Engineer: The target is a DNA-packaging protein from Lactobacillus.

Target sequence: MSIDDLKTKVDDVALRRAQDFFKLPPGVDESIVKMDILAARRKIMGEVGEDLDSFYDDNPIFQAAVLLDAYTHYNNRDKDSTAMIFEHPAYKNDINALKDDYRVMLELYGPDVGNDDG

Starting antibody Fv: VH: EVKLVESGGGLVKPGGSLKLSCAASGFSINSGLMSWVRQTPEKRLEWVVSINPAGRTHYLDSVKGRFTVSRDNARNILYLQMTSLRSEDTAMYFCARRGLFKGPSPYESDVWGAGTSVTVSS VL: DVLMTQTPLSLPVSLGDQASISCRSSQTLQLSSGLSSLDWFLQKPGQSPKLLIYKISNRFSGVPDRFSGSGSGTDFTLKISRVEAEDLGVYYCFQQLLIPLTFGGGTKLEIK

Structure prediction before any mutation:
């Protein structure tokens, strides 16, 4: 999926995965779950990077981080101002691992936004 | 239709120089990772150098300082300037558009030229 | 440097047989985020290499479904479910996560 697709589209596989993770019956809260998935993807990709298409494809660490963040918002919607994922060391570790890999891959494959390297 | 055509290979003596060209059509050479890959007479494939869309380069250690990749975006041509050539540089040199990240983006294209032969011999 | 070791070096088969080619890397091809990648190329006689499989198990556009890739970490496999005459050539595995980018030594698929 392109970065734009990840920001705008939730396919049935991703929706079903999230519903299973949330332990929701089929068809329950689909639009809310989709909104939480999209918000989580935008947040995580904004933190990690958005200049490498397909970087997030088939990435289980990205999938897990998205599910954790989306679930937090789904369960704590009325507490969003204080419901940070600071009680999930796995989430922080996942984000840091994604950032580390993204930096290496950007160096080799991506645009260099910087300077006179070229 | 996407296509890569290499040229500029030939016979040279050790210590000599050659400049290889790779003309691209059907896509812009700065839209994805471009690489030179060589195949030795023993049929071993060896990555030589890559240049990414931003112009950042990475070289195989054995060619660093002797080979320089460059591109002319207006003419859509990738170059490999080779100097101080050695017998171990004897190979078929392929130009390739290559990306790690496959999907519905320019990085999903995998295009190789037919190659140009370089022979370094006394 | 990551050494890519392919076995066997030569693989004679009859048409219609299943073929299996192994690639082992000297270092894990799984990064800290779980990002993992390994590609397979086929080079037919007189041609440039052509991509068959990318990111371990994904078939490139136009590649028949009789080709499949699997594996993780340091051990990877390419399978051909029913070998056809056009599958003849040399298969290379390739890693592009660690510099220098490295190919396996090749496996020659020979018919009959």
């Amino acid at each position: 999926m392109s970065i734009d697709d990840l920001k705008t589209k939730v396919d049935d596989v991703a929706l079903r995965r999230a519903q299973d993770f949330f332990k929701l019956p089929p068809g329950v809260d689909e639009s809310i779950v989709k909104m939480d998935i999209l918000a989580a993807r935008r947040k995580i990709m904004g933190e990690v990077g958005e200049d490498l298409d397909s970087f997030y494809d088939d990435n289980p660490i990205f999938q897990a981080a998205v599910l954790l963040d989306a679930y937090t918002h789904y369960n704590n919607r009325d507490k969003d101002s204080t419901a940070m994922i600071f009680e999930h060391p796995a989430y922080k570790n996942d984000i840091n691992a994604l950032k580390d890999d993204y930096r290496v891959m950007l160096e080799l494959y991506g645009p260099d936004v910087g300077n006179d390297d070229g | 239709e996407v296509k890569l055509v290499e040229s500029g290979g030939g016979l040279v003596k050790p210590g000599g120089s050659l400049k290889l060209s790779c003309a691209a059509s059907g896509f812009s050479i700065n839209s994805g990772l471009m690489s030179w890959v060589r195949q030795t007479p023993e049929k071993r494939l060896e990555w030589v150098v890559s240049i990414n869309p931003a112009g950042r380069t990475h070289y195989l250690d054995s060619v660093k300082g002797r080979f320089t990749v460059s591109r002319d975006n207006a003419r859509n041509i990738l170059y490999l300037q080779m100097t101080s050539l050695r017998s171990e540089d004897t190979a078929m040199y392929f130009c390739a558009r290559r990306g790690l990240f496959k999907g519905p983006s320019p990085y999903e294209s995998d295009v190789w030229g037919a190659g140009t032969s370089v022979t370094v011999s006394s | 440097d990551v050494l890519m070791t392919q076995t066997p070096l030569s693989l004679p088969v009859s048409l219609g047989d299943q073929a299996s080619i192994s690639c082992r890397s000297s270092q894990t091809l799984q990064l800290s985020s779980g990002l993992s990648s390994l590609d397979w190329f086929l080079q037919k006689p007189g041609q440039s290499p052509k991509l068959l499989i990318y990111k371990i198990s994904n078939r490139f556009s136009g590649v028949p479904d009789r080709f499949s890739g699997s594996g993780s970490g340091t051990d990877f496999t390419l399978k051909i479910s029913r070998v056809e005459a056009e599958d003849l050539g040399v298969y290379y595995c390739f890693q592009q996560l660690l510099i220098p980018l490295t190919f396996g030594g090749g496996t020659k698929l020979e018919i009959k």

Analyst: Every structure and outcome here is a computed prediction, with no lab measurement behind it.

Engineer: Numbering sequentially along the heavy chain (HC) and light chain (LC), does HC N52→F + HC K102→H + LC S32→N gain or lose affinity?

Analyst: It gains predicted affinity and becomes the parent, the design to beat. LC S32 only grazed the target, whereas the longer asparagine hydrogen-bonds to target D101 and the A97 backbone. HC F52 trades a hydrogen bond to target E107 for packing against L108, and HC H102 loses a backbone bond to target S54. The pose also shifts, so the credit can't be divided.

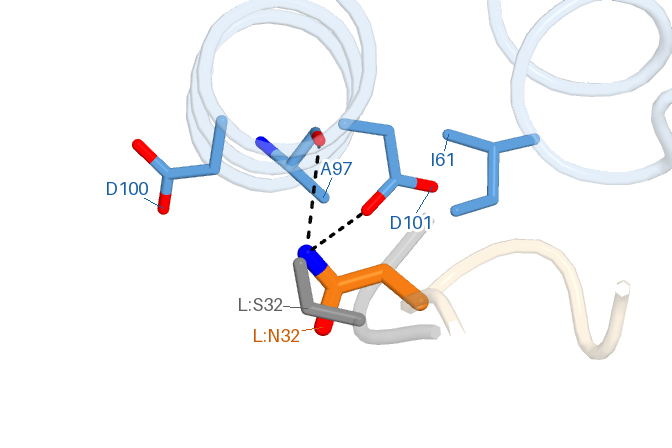
LC S32→N near target A97, D100 and D101, with the old side chain gray, the new one orange and target residues blue. Only one of the repeated predictions is pictured each time, with dashes for its possible hydrogen bonds; some don't hold up in repeat predictions, and the text doesn't count them.

Engineer: Does HC L100→W + LC S33→T bring stronger binding?

Analyst: No, predicted binding weakens sharply. HC W100 only brushes target Y109, as leucine did, while LC T33 adds contacts with target I61, A97 and L98. HC R56, HC H58 and LC L31 lose some packing, but the contacts hardly explain so large a drop.

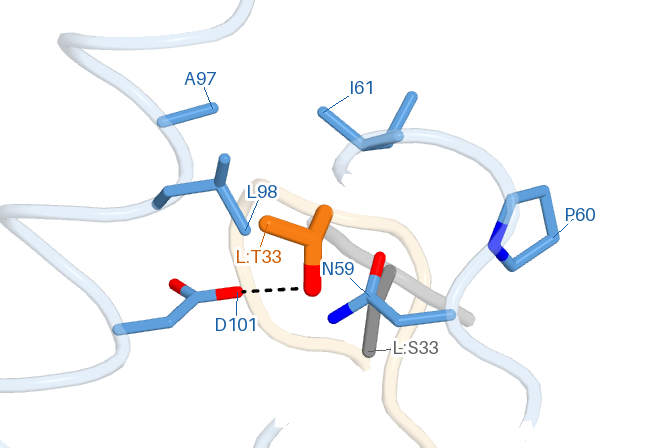
LC S33→T near target I61, A97, L98 and D101.

Engineer: Is HC G55→Q + LC L31→Y + LC I99→V bad news for binding?

Analyst: Yes, very bad in the prediction, with no reliable placement on the target. HC G55 barely reached it, but LC L31 rested on target D101, V104 and M105, and LC I99 on L108. Tyrosine may be too bulky there, or valine too short.

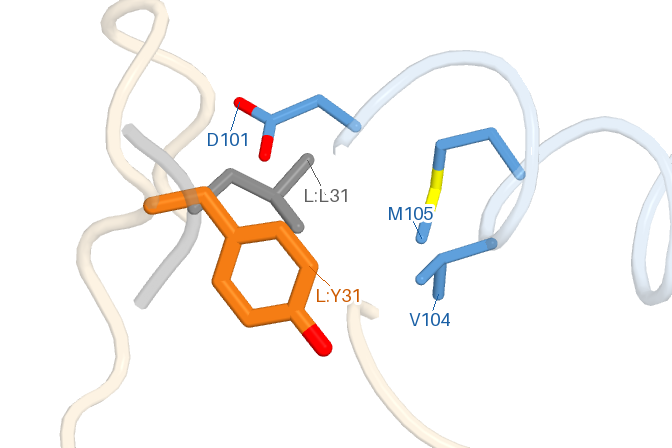
LC L31→Y near target D101, V104 and M105.

Engineer: How does affinity move with HC H102→K + LC N32→S + LC L97→I + LC I99→L?

Analyst: Predicted affinity falls steeply, and the binding position becomes uncertain. Serine may not sustain LC N32's grip on target A97 and D101. The isomer swaps also reshape LC 97 and 99, which lay against target V104 and L108.

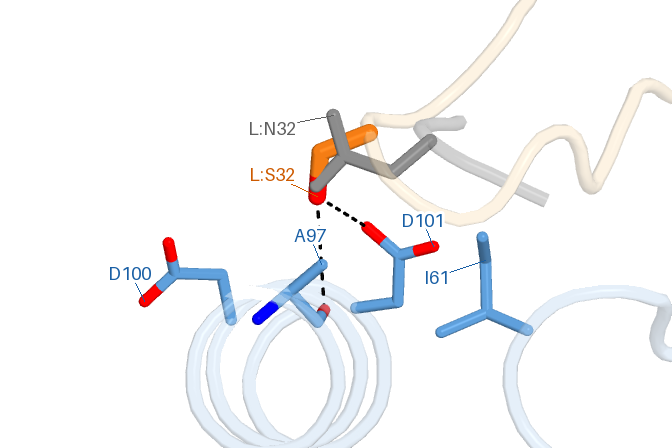
LC N32→S near target A97, D100 and D101.

Engineer: Does LC S33→K + LC L101→M strengthen binding?

Analyst: No, modelled binding is far weaker, with no trustworthy pose. LC S33 bonded to target D101 through its backbone, and LC L101 just skimmed target L108. Lysine might seem suited to an aspartate neighbor, but this pair shows no benefit.

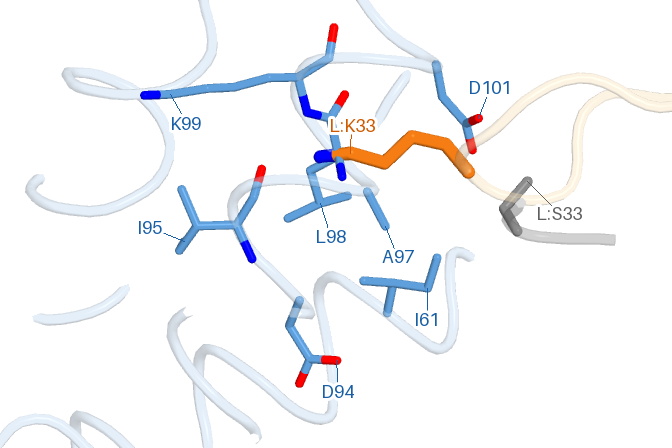
LC S33→K laid onto the parent's pose, near target I61, A97 and D101.

Engineer: Does HC R56→S + LC I99→P hurt?

Analyst: Yes, badly, according to the prediction, which finds no convincing complex. HC R56 hydrogen-bonded to the backbone of target E107, G110 and P111, a spread that serine is probably too short to span. Proline may also distort the LC loop facing target L108.

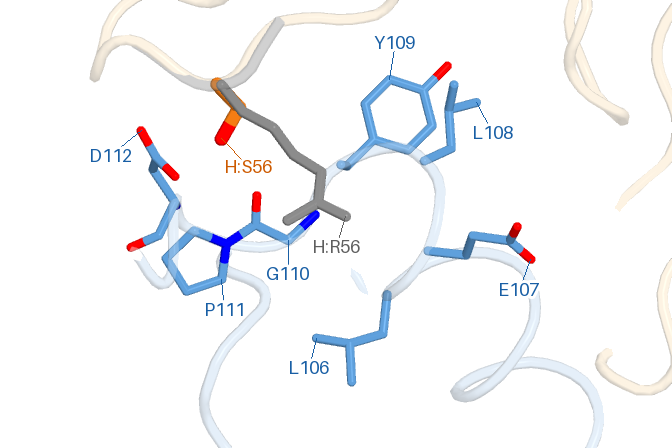
HC R56→S laid onto the parent's pose, near target E107, G110 and P111.

Engineer: Is affinity gained or lost with HC F101→Y + LC S33→F + LC L101→V?

Analyst: Much is predicted to be lost, again without a dependable pose. HC F101 packed against target M105 and Y109, where an added hydroxyl could be costly to bury, but either LC replacement could also be responsible.

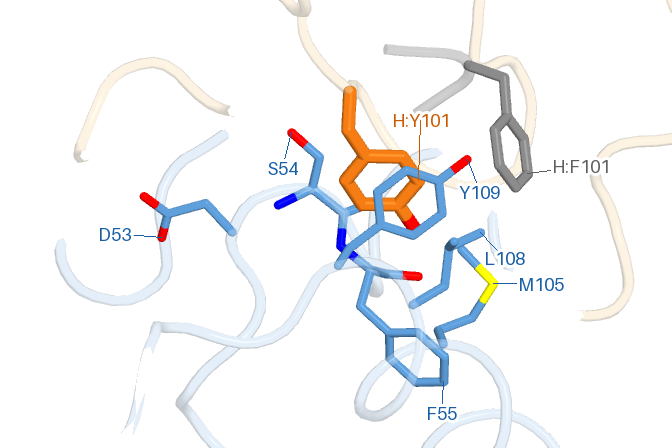
HC F101→Y laid onto the parent's pose, near target M105, L108 and Y109.

Engineer: Does HC H102→N + LC L97→P bind more tightly?

Analyst: No, it is predicted to bind far more weakly. HC N102 reaches target M105 and Y109, which histidine did not, but brings a polar amide to a greasy patch. LC P97 loses leucine's packing on target V104. Either could account for the drop.

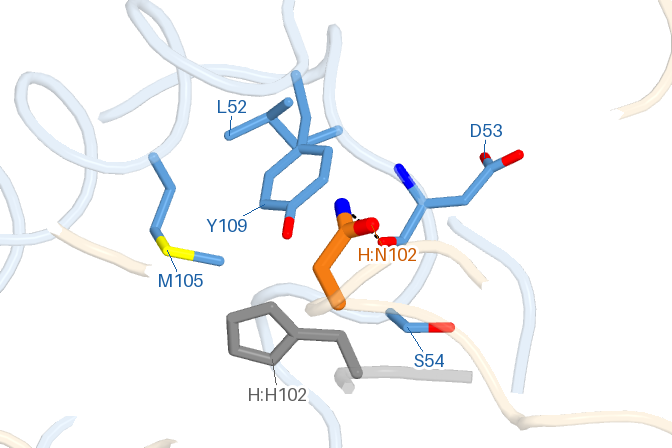
HC H102→N near target S54, M105 and Y109.

Engineer: Is HC L33→Y + HC T57→Y + LC S33→N bad news?

Analyst: No, the prediction is good news, and this becomes the parent. HC Y57 reaches target D116, where threonine had no steady contact. HC 33 still lacks a steady partner, and LC N33 keeps the backbone bond to target D101. Fresh packing by HC R56 and H58 on target E107, and HC F101 on L108, may contribute.

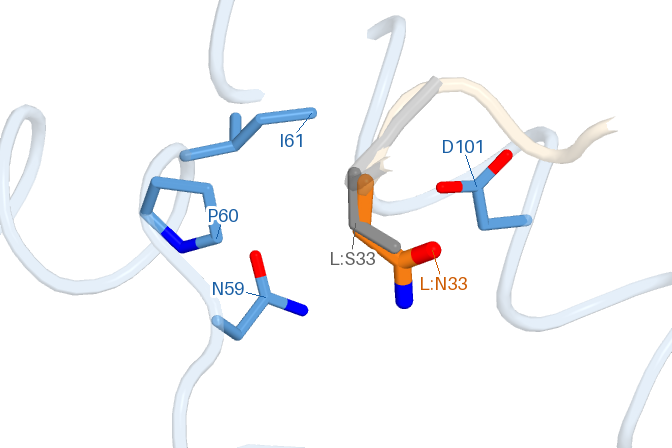
LC S33→N near target N59, I61 and D101.

Engineer: Which way does HC A54→E + HC Y57→T + LC N32→S move affinity?

Analyst: Predicted affinity drops. LC S32 still bonds to target D101 but loses asparagine's hold on A97. HC T57 gives up target D116, and HC E54 finds no stable partner, perhaps because the nearby target tail is acidic too.

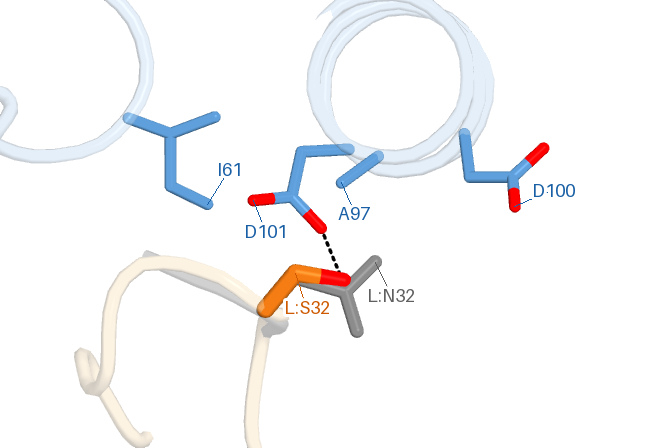
LC N32→S near target I61, A97 and D101.

Engineer: Does HC F52→L + HC F101→L + LC N33→W give stronger binding?

Analyst: No, predicted binding about matches the parent, which stays. Both leucines keep target Y109 but let go of L108. HC L101 also loses target M105 while gaining a backbone bond to Y109, and LC W33 spreads over target N59, P60 and I61. Gains and losses may cancel.

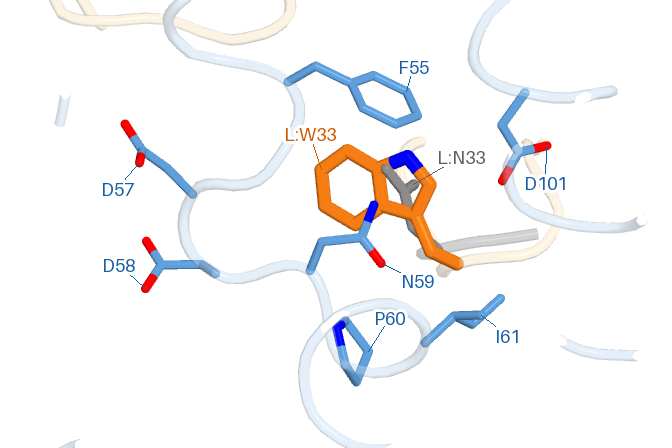
LC N33→W near target N59, P60, I61 and D101.

Engineer: Does binding suffer with HC F52→L + HC G55→N + HC Y57→R + LC N33→S?

Analyst: No, it is predicted to improve, making this the parent. HC L52 keeps target Y109, HC N55 grazes D112, and LC S33 retains the backbone bond to D101. HC R57 has no lasting contact, though its charge may suit the acidic tail. The gain could be indirect, as HC Y33 now meets target Y109, HC R56 meets D112, and HC H58 bonds to the L108 backbone.

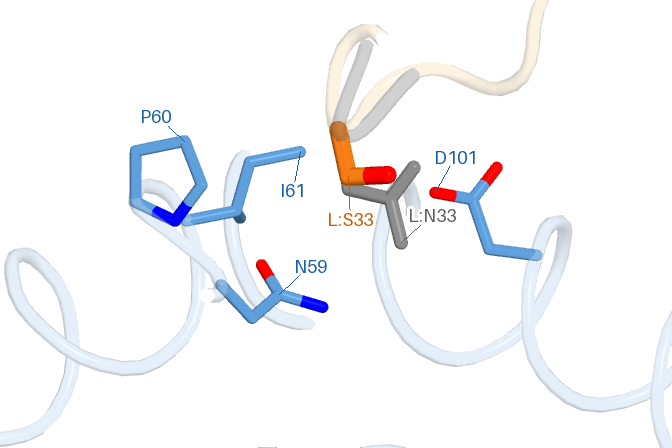
LC N33→S near target P60, I61 and D101.

Engineer: Does HC F101→L + HC H102→I gain or lose affinity?

Analyst: It gains predicted affinity and takes over as parent. HC L101 gives up target L108 but keeps M105 and Y109, adding a backbone bond to Y109. HC I102 exchanges histidine's hydrogen bond to target S54 for packing across S54, F55, M105 and Y109. Branched aliphatic side chains seem to fit this largely hydrophobic patch.

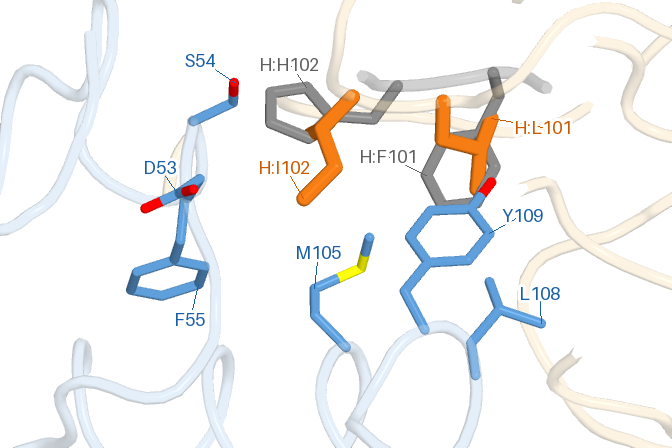
HC H102→I and HC F101→L near target S54, F55, M105 and Y109.

Engineer: Does HC L100→N + HC L101→F tighten binding?

Analyst: No, modelled binding weakens. HC F101 keeps target M105 but loses both the packing and the backbone bond with Y109. HC N100 still touches that tyrosine, though an amide probably covers its ring less favorably than leucine.

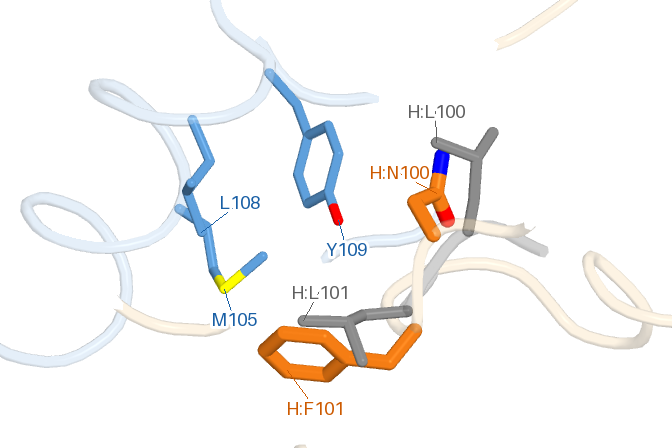
HC L101→F and HC L100→N near target M105, L108 and Y109.

Engineer: Is HC H58→F + HC L100→M + LC L31→N + LC L35→I bad news?

Analyst: Yes, the predicted loss is large. HC F58 still packs against target L108 but cannot make histidine's hydrogen bond. LC N31 loses target V104 and M105, and LC I35 scarcely reaches M105, while HC M100 keeps Y109. Thinner coverage of the helix is a plausible cause.

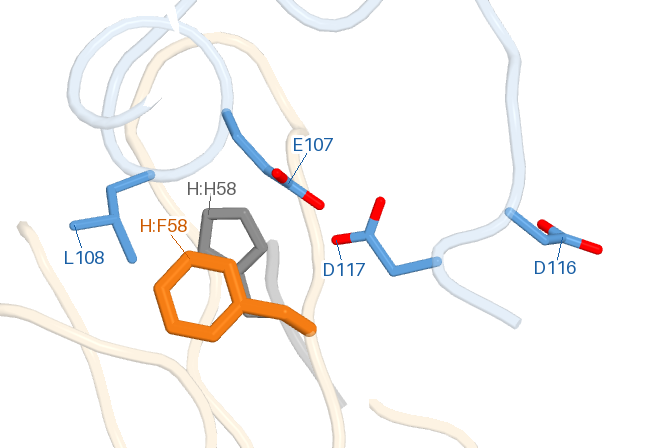
HC H58→F near target E107 and L108.

Engineer: What does HC I102→Y + LC L31→E + LC S33→I do to affinity?

Analyst: Predicted affinity falls a long way. HC Y102 keeps isoleucine's contacts and adds a bond to the target D53 backbone, and LC I33 gains target N59 and I61. However, LC E31 loses target M105 and puts a negative charge beside D101, and that repulsion may outweigh the additions.

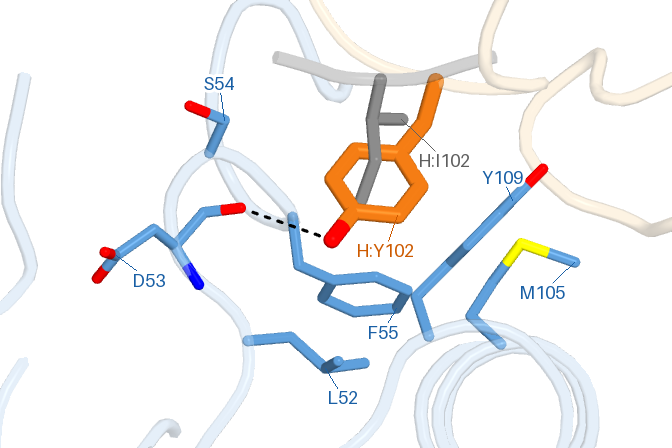
HC I102→Y near target D53, S54, F55, M105 and Y109.

Engineer: Which design comes out best?

Analyst: The parent that introduced HC L101 and I102, which has a confidently modelled interface and is predicted to bind far better than the start. Altogether it carries HC L33→Y + HC N52→L + HC G55→N + HC T57→R + HC F101→L + HC K102→I + LC S32→N.

Final sequence: VH: EVKLVESGGGLVKPGGSLKLSCAASGFSINSGYMSWVRQTPEKRLEWVVSILPANRRHYLDSVKGRFTVSRDNARNILYLQMTSLRSEDTAMYFCARRGLLIGPSPYESDVWGAGTSVTVSS VL: DVLMTQTPLSLPVSLGDQASISCRSSQTLQLNSGLSSLDWFLQKPGQSPKLLIYKISNRFSGVPDRFSGSGSGTDFTLKISRVEAEDLGVYYCFQQLLIPLTFGGGTKLEIK

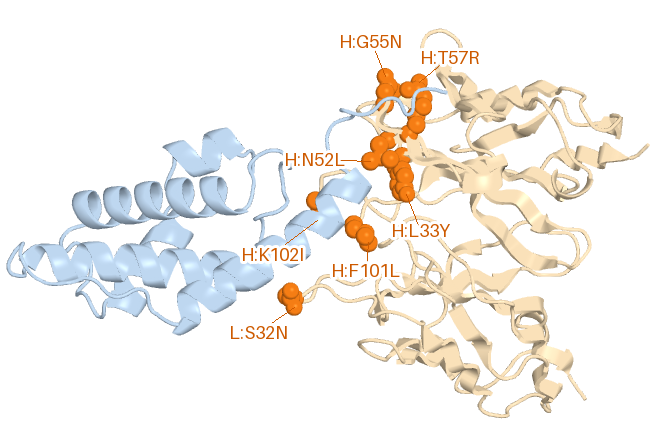
The final complex, with the target pale blue, the binder pale orange and side chains that differ from the start as orange spheres.

Engineer: What does this target want from a binder?

Analyst: The predictions favor aliphatic cover along its helix from V104 to Y109. Leucines at HC 52, 100 and 101 surround target Y109, and HC I102 extends that patch to F55. LC L31, L35, L97 and I99 cover target V104, M105 and L108.

Hydrogen bonds flank this core. LC N32 holds target A97 and D101, and the LC 33 backbone also bonds to D101, with serine or asparagine in the improved variants. HC R56 and H58 engage the target backbone at E107, L108 and G110.

Because replacements always come in groups, single-position lessons are inferences. The predictions argue against negative charge beside target D101, polar residues on the hydrophobic patch, proline at LC 97 or 99, and shortening LC N32 or HC R56. Extra contacts alone do not ensure better predicted binding.